# Editing a nanobody against mannose-6-phosphate isomerase

The target is mannose-6-phosphate isomerase from Candidatus Uhrbacteria, possibly a single domain of it.

Target sequence: MNETTPINIRPWGRYDILETGVAHQVKRITVEPHYRLSLQFHHFRVEHWIVVSGQGLMTLVDQEFQINPGSYVCVPVETLHRVECISDEPLVFIEVWTGSLLNENDIVRVQDDYARVASSSSCSHESY

Starting nanobody, numbered sequentially along the chain: EVQLVESGGGLVQAGGSLRLSCVASGIAFGDALSAWYRQPPGNERDWVATIQGSVPVEADSVKGRFTVSRDNAKNTLYLQMNSLEPEDTATYYCWDSTERIWGQGTLVTVSS

All structures and outcomes here are computed predictions, and none has been checked by experiment.

## Step 1: Val55→Gln

Val55→Gln, in the nanobody's CDR2, scores far below the starting design. Valine rests against the target's Val61, Asp62 and Leu80, whereas with glutamine the model cannot place the nanobody reliably. A long polar side chain probably suits this largely hydrophobic patch poorly.

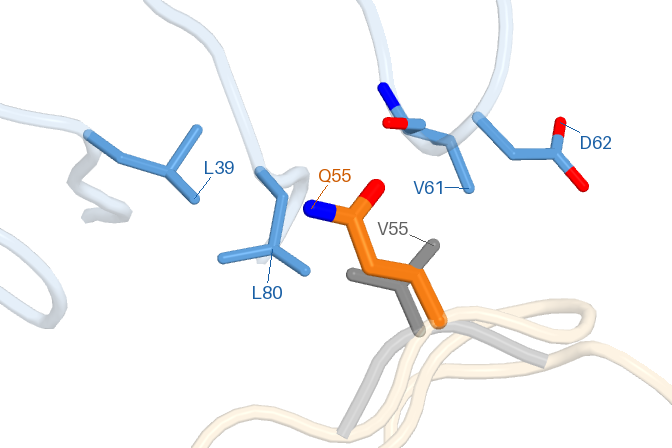
Val55→Gln near the target's Val61, Asp62 and Leu80, with the old side chain gray, the new one orange and target residues blue. In every panel, a dashed line is a polar contact in that particular model; the text counts only contacts that most of the models share.

## Step 2: Leu33→Tyr and Ser97→Arg

Leu33→Tyr in CDR1 and Ser97→Arg in CDR3 bring a large predicted loss. Both original residues touch the target's Glu78, and the leucine also meets its Phe41. Arginine could in principle pair with the glutamate, but no dependable complex emerges. Enlarging both side chains may crowd the site.

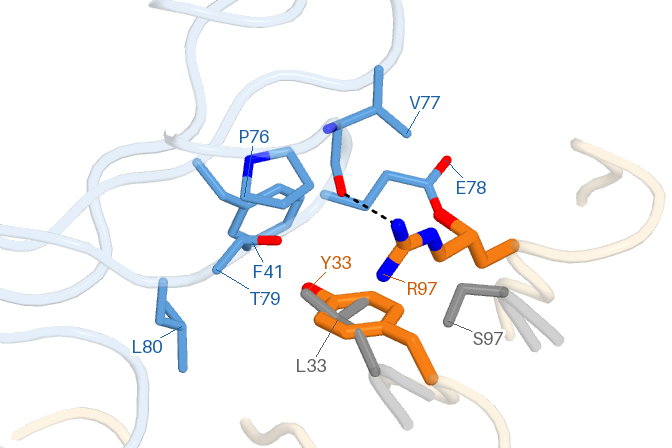
Leu33→Tyr and Ser97→Arg beside the target's Phe41 and Glu78.

## Step 3: Gln52→Glu and Val55→Thr

The CDR2 edits Gln52→Glu and Val55→Thr score far below the starting design. Gln52 lies against the target's Val61 and hydrogen-bonds to the backbone of its Glu78 and Leu80. Glutamate loses the amide's ability to donate hydrogen bonds, while threonine makes position 55 more polar. Either could explain why the placement becomes uncertain.

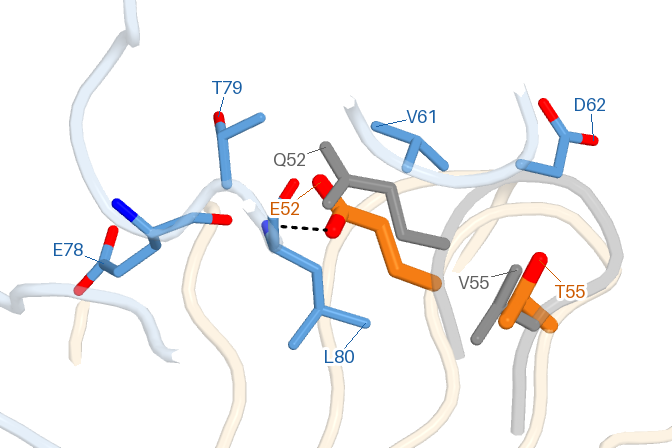
Gln52→Glu and Val55→Thr near the target's Val61, Asp62, Glu78 and Leu80.

## Step 4: Thr50→Pro and Arg100→Val

Thr50→Pro in CDR2 with Arg100→Val in CDR3 gives a large predicted loss and an unresolved binding mode. Thr50 touches the target's Phe41. Arg100 forms a salt bridge with the target's Glu78, hydrogen-bonds to its His43 backbone and leans on its Phe44. Valine has neither that reach nor that charge, and proline may distort the nanobody's backbone.

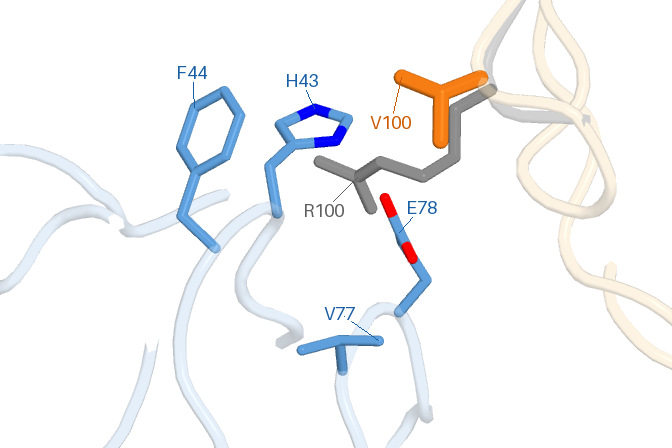
Arg100→Val, overlaid on the earlier pose, by the target's His43, Phe44 and Glu78.

## Step 5: Thr50→Pro and Gln52→Val

Pairing Thr50→Pro with Gln52→Val also scores far below the starting design, with no trustworthy placement. Valine's side chain cannot reproduce glutamine's hydrogen bonds to the target's backbone. Since proline is present again, the cost of losing those bonds cannot be judged separately.

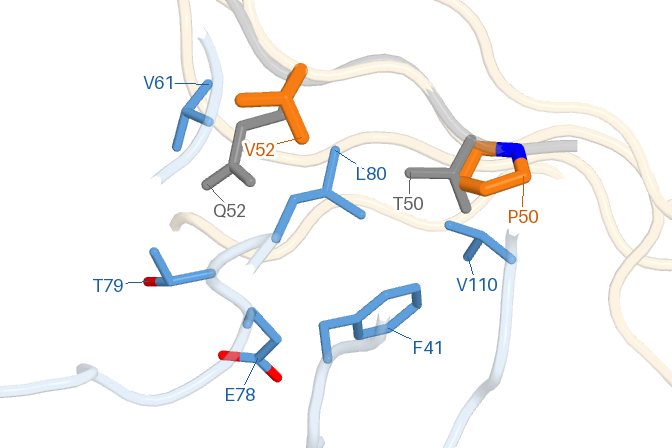
Thr50→Pro and Gln52→Val, overlaid on the earlier pose, near the target's Phe41, Val61 and Leu80.

## Step 6: Ser97→His

Ser97→His alone produces a large predicted loss. Serine fits against the target's Glu78, but with histidine the model finds no convincing arrangement. This single edit suggests that there is little room for a ring at position 97.

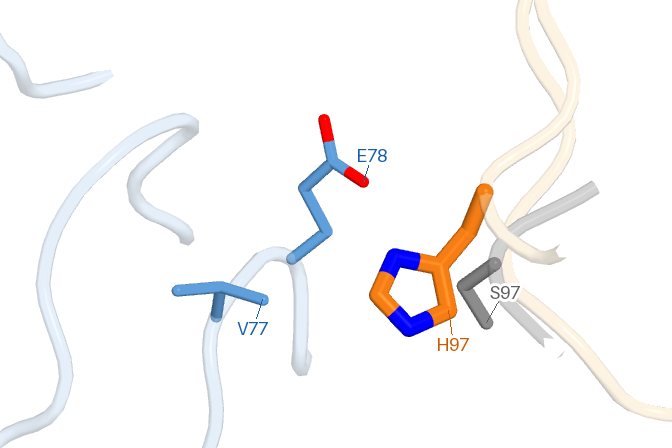
Ser97→His beside the target's Val77 and Glu78.

## Step 7: Leu33→Tyr and Ser97→Tyr

With Leu33→Tyr and Ser97→Tyr, the design scores far below the start. Aromatic rings replace smaller side chains that flank the target's Glu78, and the docking becomes unreliable. Crowding is again plausible, although position 97 could account for it without any contribution from position 33.

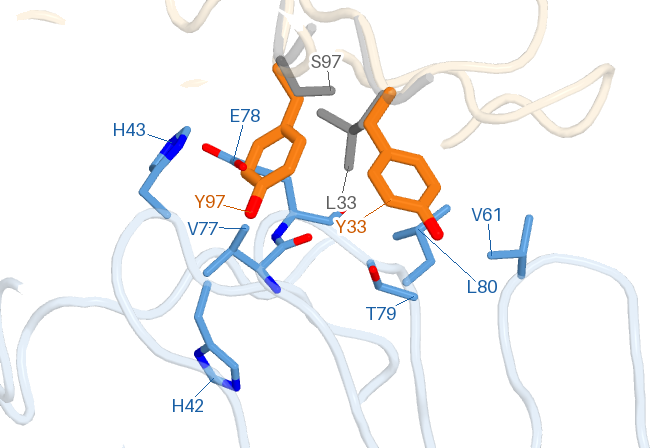
Leu33→Tyr and Ser97→Tyr, overlaid on the earlier pose, around the target's His43, Glu78 and Leu80.

## Step 8: Ser97→Asp and Arg100→Lys

Ser97→Asp and Arg100→Lys together yield a large predicted loss. Lysine keeps the positive charge that pairs with the target's Glu78, but aspartate puts a negative charge where serine touches that same glutamate. Repulsion is a reasonable guess, though the model offers no firm structure to check it against.

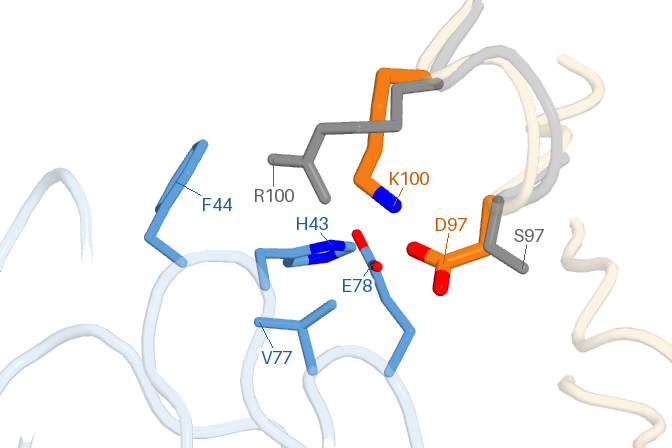
Ser97→Asp and Arg100→Lys, overlaid on the earlier pose, near the target's His43, Phe44 and Glu78.

## Step 9: Thr50→Phe

Thr50→Phe scores far below the starting design. Threonine's contact with the target's Phe41 might seem to invite ring stacking, yet phenylalanine leaves the nanobody without a well-defined position. The space probably accommodates only a compact side chain.

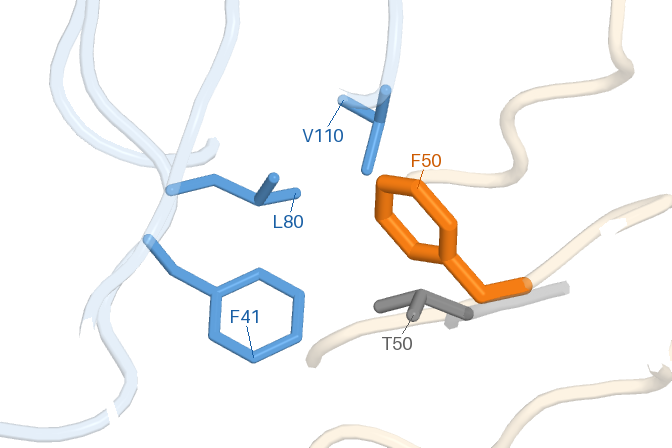
Thr50→Phe near the target's Phe41, Leu80 and Val110.

## Step 10: Gln52→Phe and Ser97→Tyr

For Gln52→Phe with Ser97→Tyr, the result is a large predicted loss. Phenylalanine removes the amide that bonds to the target's Glu78 and Leu80 backbone, and tyrosine adds bulk beside that glutamate. The modelled complex is too uncertain to show which matters more.

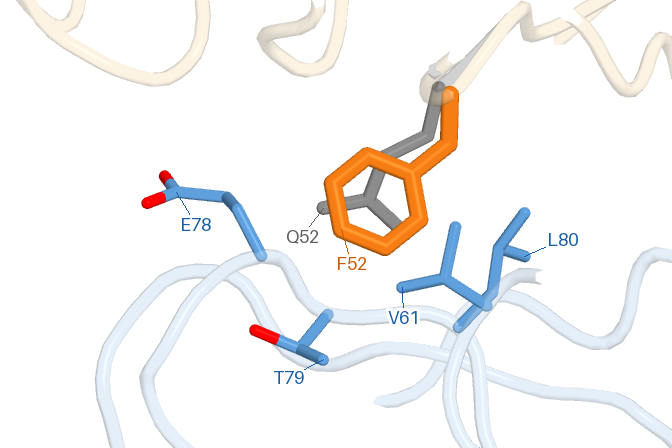
Gln52→Phe, overlaid on the earlier pose, by the target's Val61, Glu78 and Leu80.

## Step 11: Gln52→Glu and Val55→Glu

Gln52→Glu and Val55→Glu score far below the start, and no reliable pose is found. The original residues contact the target's Glu78 and Asp62 respectively, so the edits bring negative charge to an already acidic surface. They also sacrifice a hydrogen-bond donor and a hydrophobic side chain.

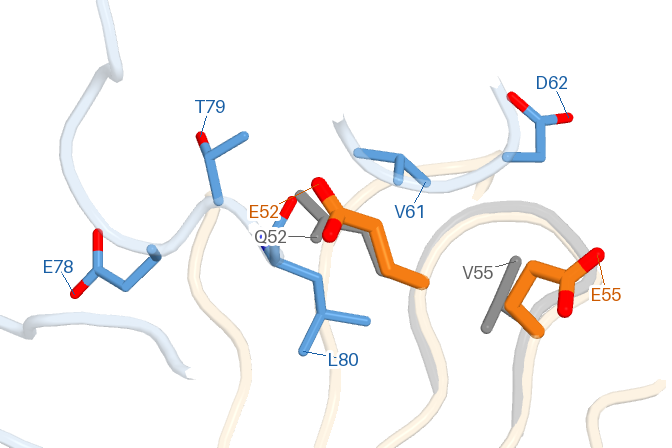
Gln52→Glu and Val55→Glu, overlaid on the earlier pose, near the target's Val61, Asp62 and Glu78.

## Step 12: Trp95→Tyr

Trp95→Tyr, in CDR3, scores above the starting design. Like tryptophan, tyrosine lies against the target's His43 and Glu78, but it also hydrogen-bonds to Glu78, which likely explains the gain. The nanobody's framework Tyr37 now presses on the target's His43, while its Val55 loses touch with the target's Leu80. This becomes the best design so far.

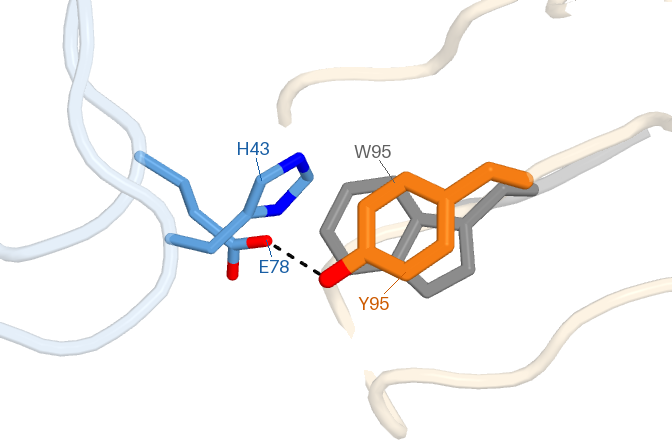
Trp95→Tyr beside the target's His43 and Glu78.

## Step 13: Tyr95→Lys

Tyr95→Lys scores below the best design so far. Lysine makes a salt bridge with the target's Glu78, and the nanobody's Glu44 gains a hydrogen bond to the target's Ser121. However, the ring's packing disappears, as does Tyr37's packing on the target's His43. Charge apparently cannot make up for the aromatic surface, so Tyr95 stays.

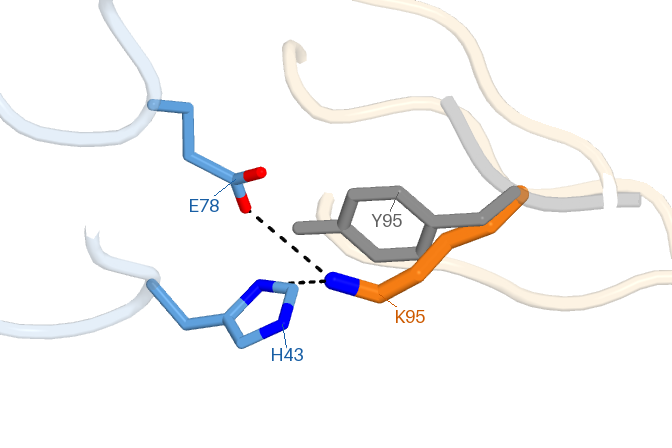
Tyr95→Lys beside the target's His43 and Glu78.

## Step 14: Ser97→Gly and Arg100→Lys

Ser97→Gly with Arg100→Lys gives a predicted gain over the best design so far, and both are kept. Glycine only grazes the target's Glu78. Arg100 in the Tyr95 design makes just the salt bridge to that glutamate, whereas lysine keeps it and recovers the backbone hydrogen bond to the target's His43 and the contact with its Phe44. Tyr95 gains a hydrogen bond to that histidine as Tyr37 lets go of it.

Neither edit can take sole credit. Still, lysine's acceptance here points toward aspartate as the problem in step 8, although position 95 differs too.

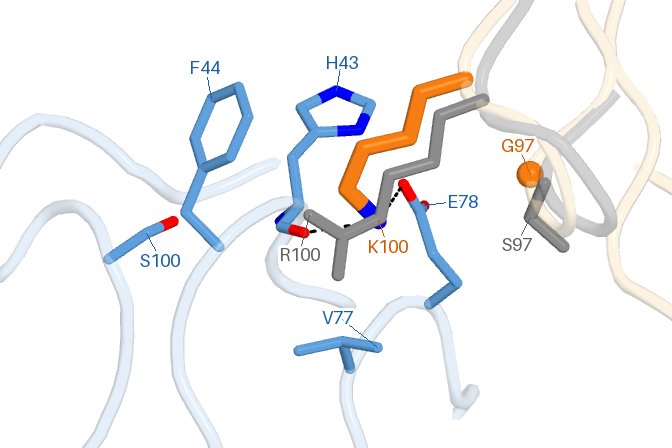
Ser97→Gly and Arg100→Lys near the target's His43, Phe44 and Glu78.

## Step 15: Thr50→Val and Gly53→Arg

Thr50→Val and Gly53→Arg, both in CDR2, score above the best design so far and are carried forward. Valine keeps the contact with the target's Phe41, offering a nonpolar side chain of threonine's size. Where glycine scarcely reaches the target's Val61, arginine lies along it and forms a salt bridge with its Asp62. That bridge is an appealing explanation, but valine may contribute too.

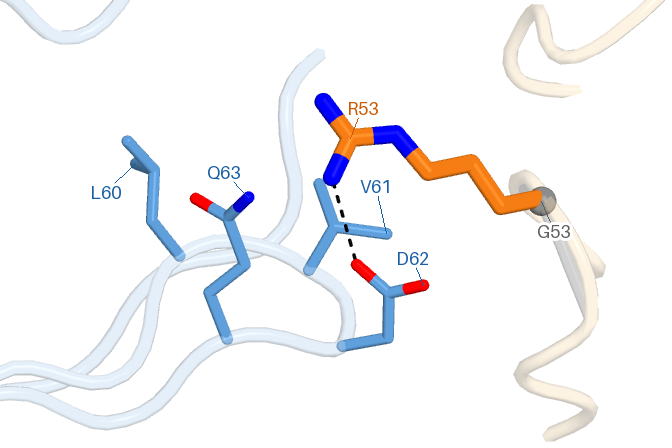
Gly53→Arg near the target's Val61 and Asp62.

## Step 16: Leu33→Met and Lys100→Leu

Leu33→Met plus Lys100→Leu brings a predicted loss against the best design so far. Methionine preserves the contacts with the target's Phe41 and Glu78 and adds a backbone-to-backbone hydrogen bond with the latter, while the nanobody's Val50 reaches the target's Leu80. Leucine at 100 merely touches the glutamate, giving up the salt bridge and the contacts with the target's His43 and Phe44. Those losses probably outweigh the additions.

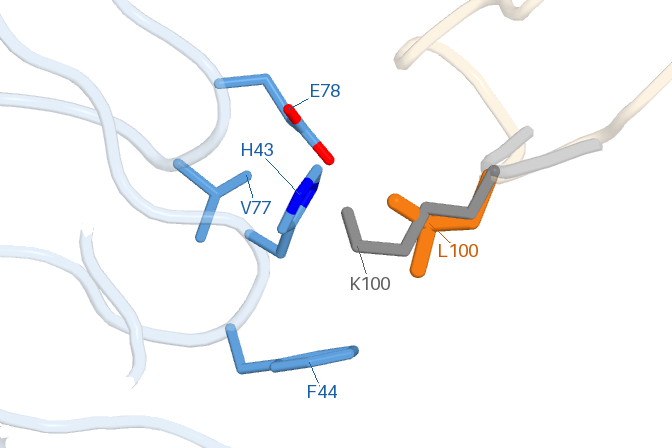
Lys100→Leu by the target's His43, Phe44 and Glu78.

## Step 17: Val57→Ala and Gly97→Asn

Val57→Ala in CDR2 and Gly97→Asn score far below the best design so far. Alanine still touches the target's Val110, asparagine presses on its Glu78, and the nanobody's Val55 regains the target's Leu80. But the nanobody's Leu33 loses contact with Glu78, Gln52 loses its bond to that residue's backbone, and Tyr95 loses its bond to the target's His43. Asparagine may be displacing this network, though the smaller alanine could also loosen the fit.

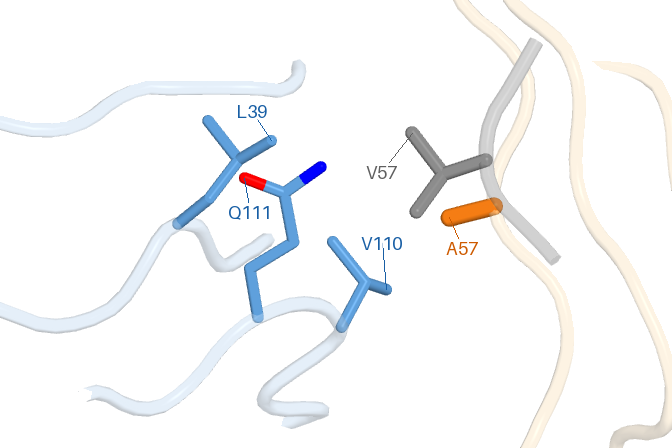
Val57→Ala near the target's Leu39 and Val110.

## Step 18: Leu33→Glu and Arg53→Thr

Leu33→Glu and Arg53→Thr cause a large predicted loss against the best design so far, leaving the complex poorly defined. Glutamate puts a negative charge where leucine meets the target's Phe41 and Glu78, and threonine cannot maintain the salt bridge to its Asp62. Both changes plausibly hurt.

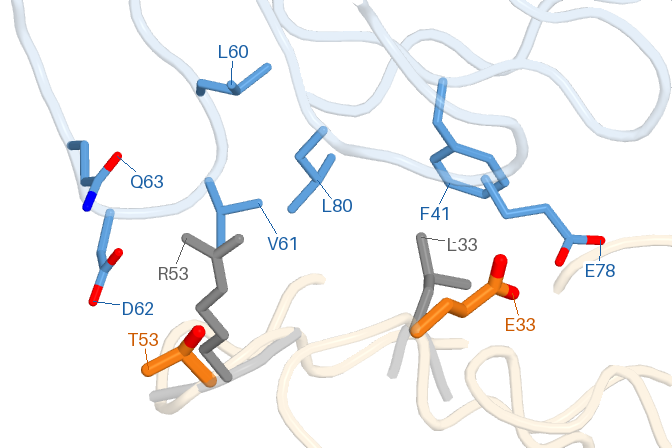
Leu33→Glu and Arg53→Thr near the target's Phe41, Asp62 and Glu78.

## The final design

The best design overall comes from step 15 and carries Thr50→Val, Gly53→Arg, Trp95→Tyr, Ser97→Gly and Arg100→Lys. It scores far above the start, and its interface is predicted with confidence.

Final sequence: EVQLVESGGGLVQAGGSLRLSCVASGIAFGDALSAWYRQPPGNERDWVAVIQRSVPVEADSVKGRFTVSRDNAKNTLYLQMNSLEPEDTATYYCYDGTEKIWGQGTLVTVSS

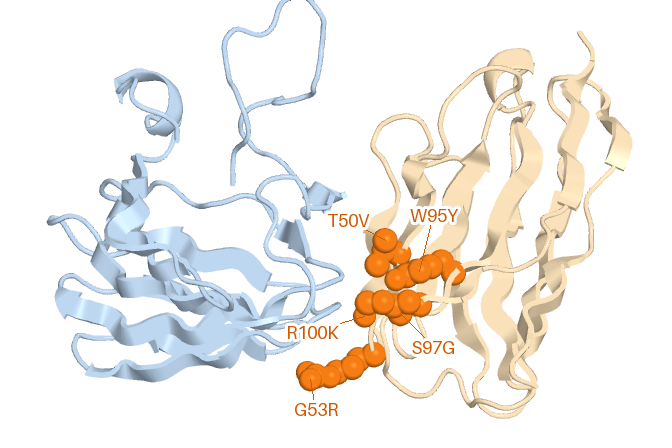
The final complex, with the target pale blue, the nanobody pale orange and side chains that differ from the start as orange spheres.

## What this target wants from a binder

The predictions favor an interface built around the target's Glu78 and His43. On the nanobody, that means a hydrogen-bonding aromatic, tyrosine, at 95 and a long positive side chain such as lysine at 100. Position 97 does best with glycine or serine, since every variant with something larger there scores far lower.

Nearby, the predictions favor keeping Gln52 for its bonds to the target's backbone, and placing arginine at 53 opposite the target's Asp62. Modestly sized hydrophobic residues supply the packing: Leu33 and Val50 on the target's Phe41, Val55 on its Val61, and Val57 on its Val110. The nanobody's framework Trp47, never edited, covers the target's Val108 and Val110.

They disfavor rings at 50 and 97, glutamine at 55, and trading the aromatic at 95 for a charge. Acidic residues facing the target's Glu78 or Asp62, proline at 50 and an uncharged residue at 100 also look best avoided, though those lessons rest on paired edits.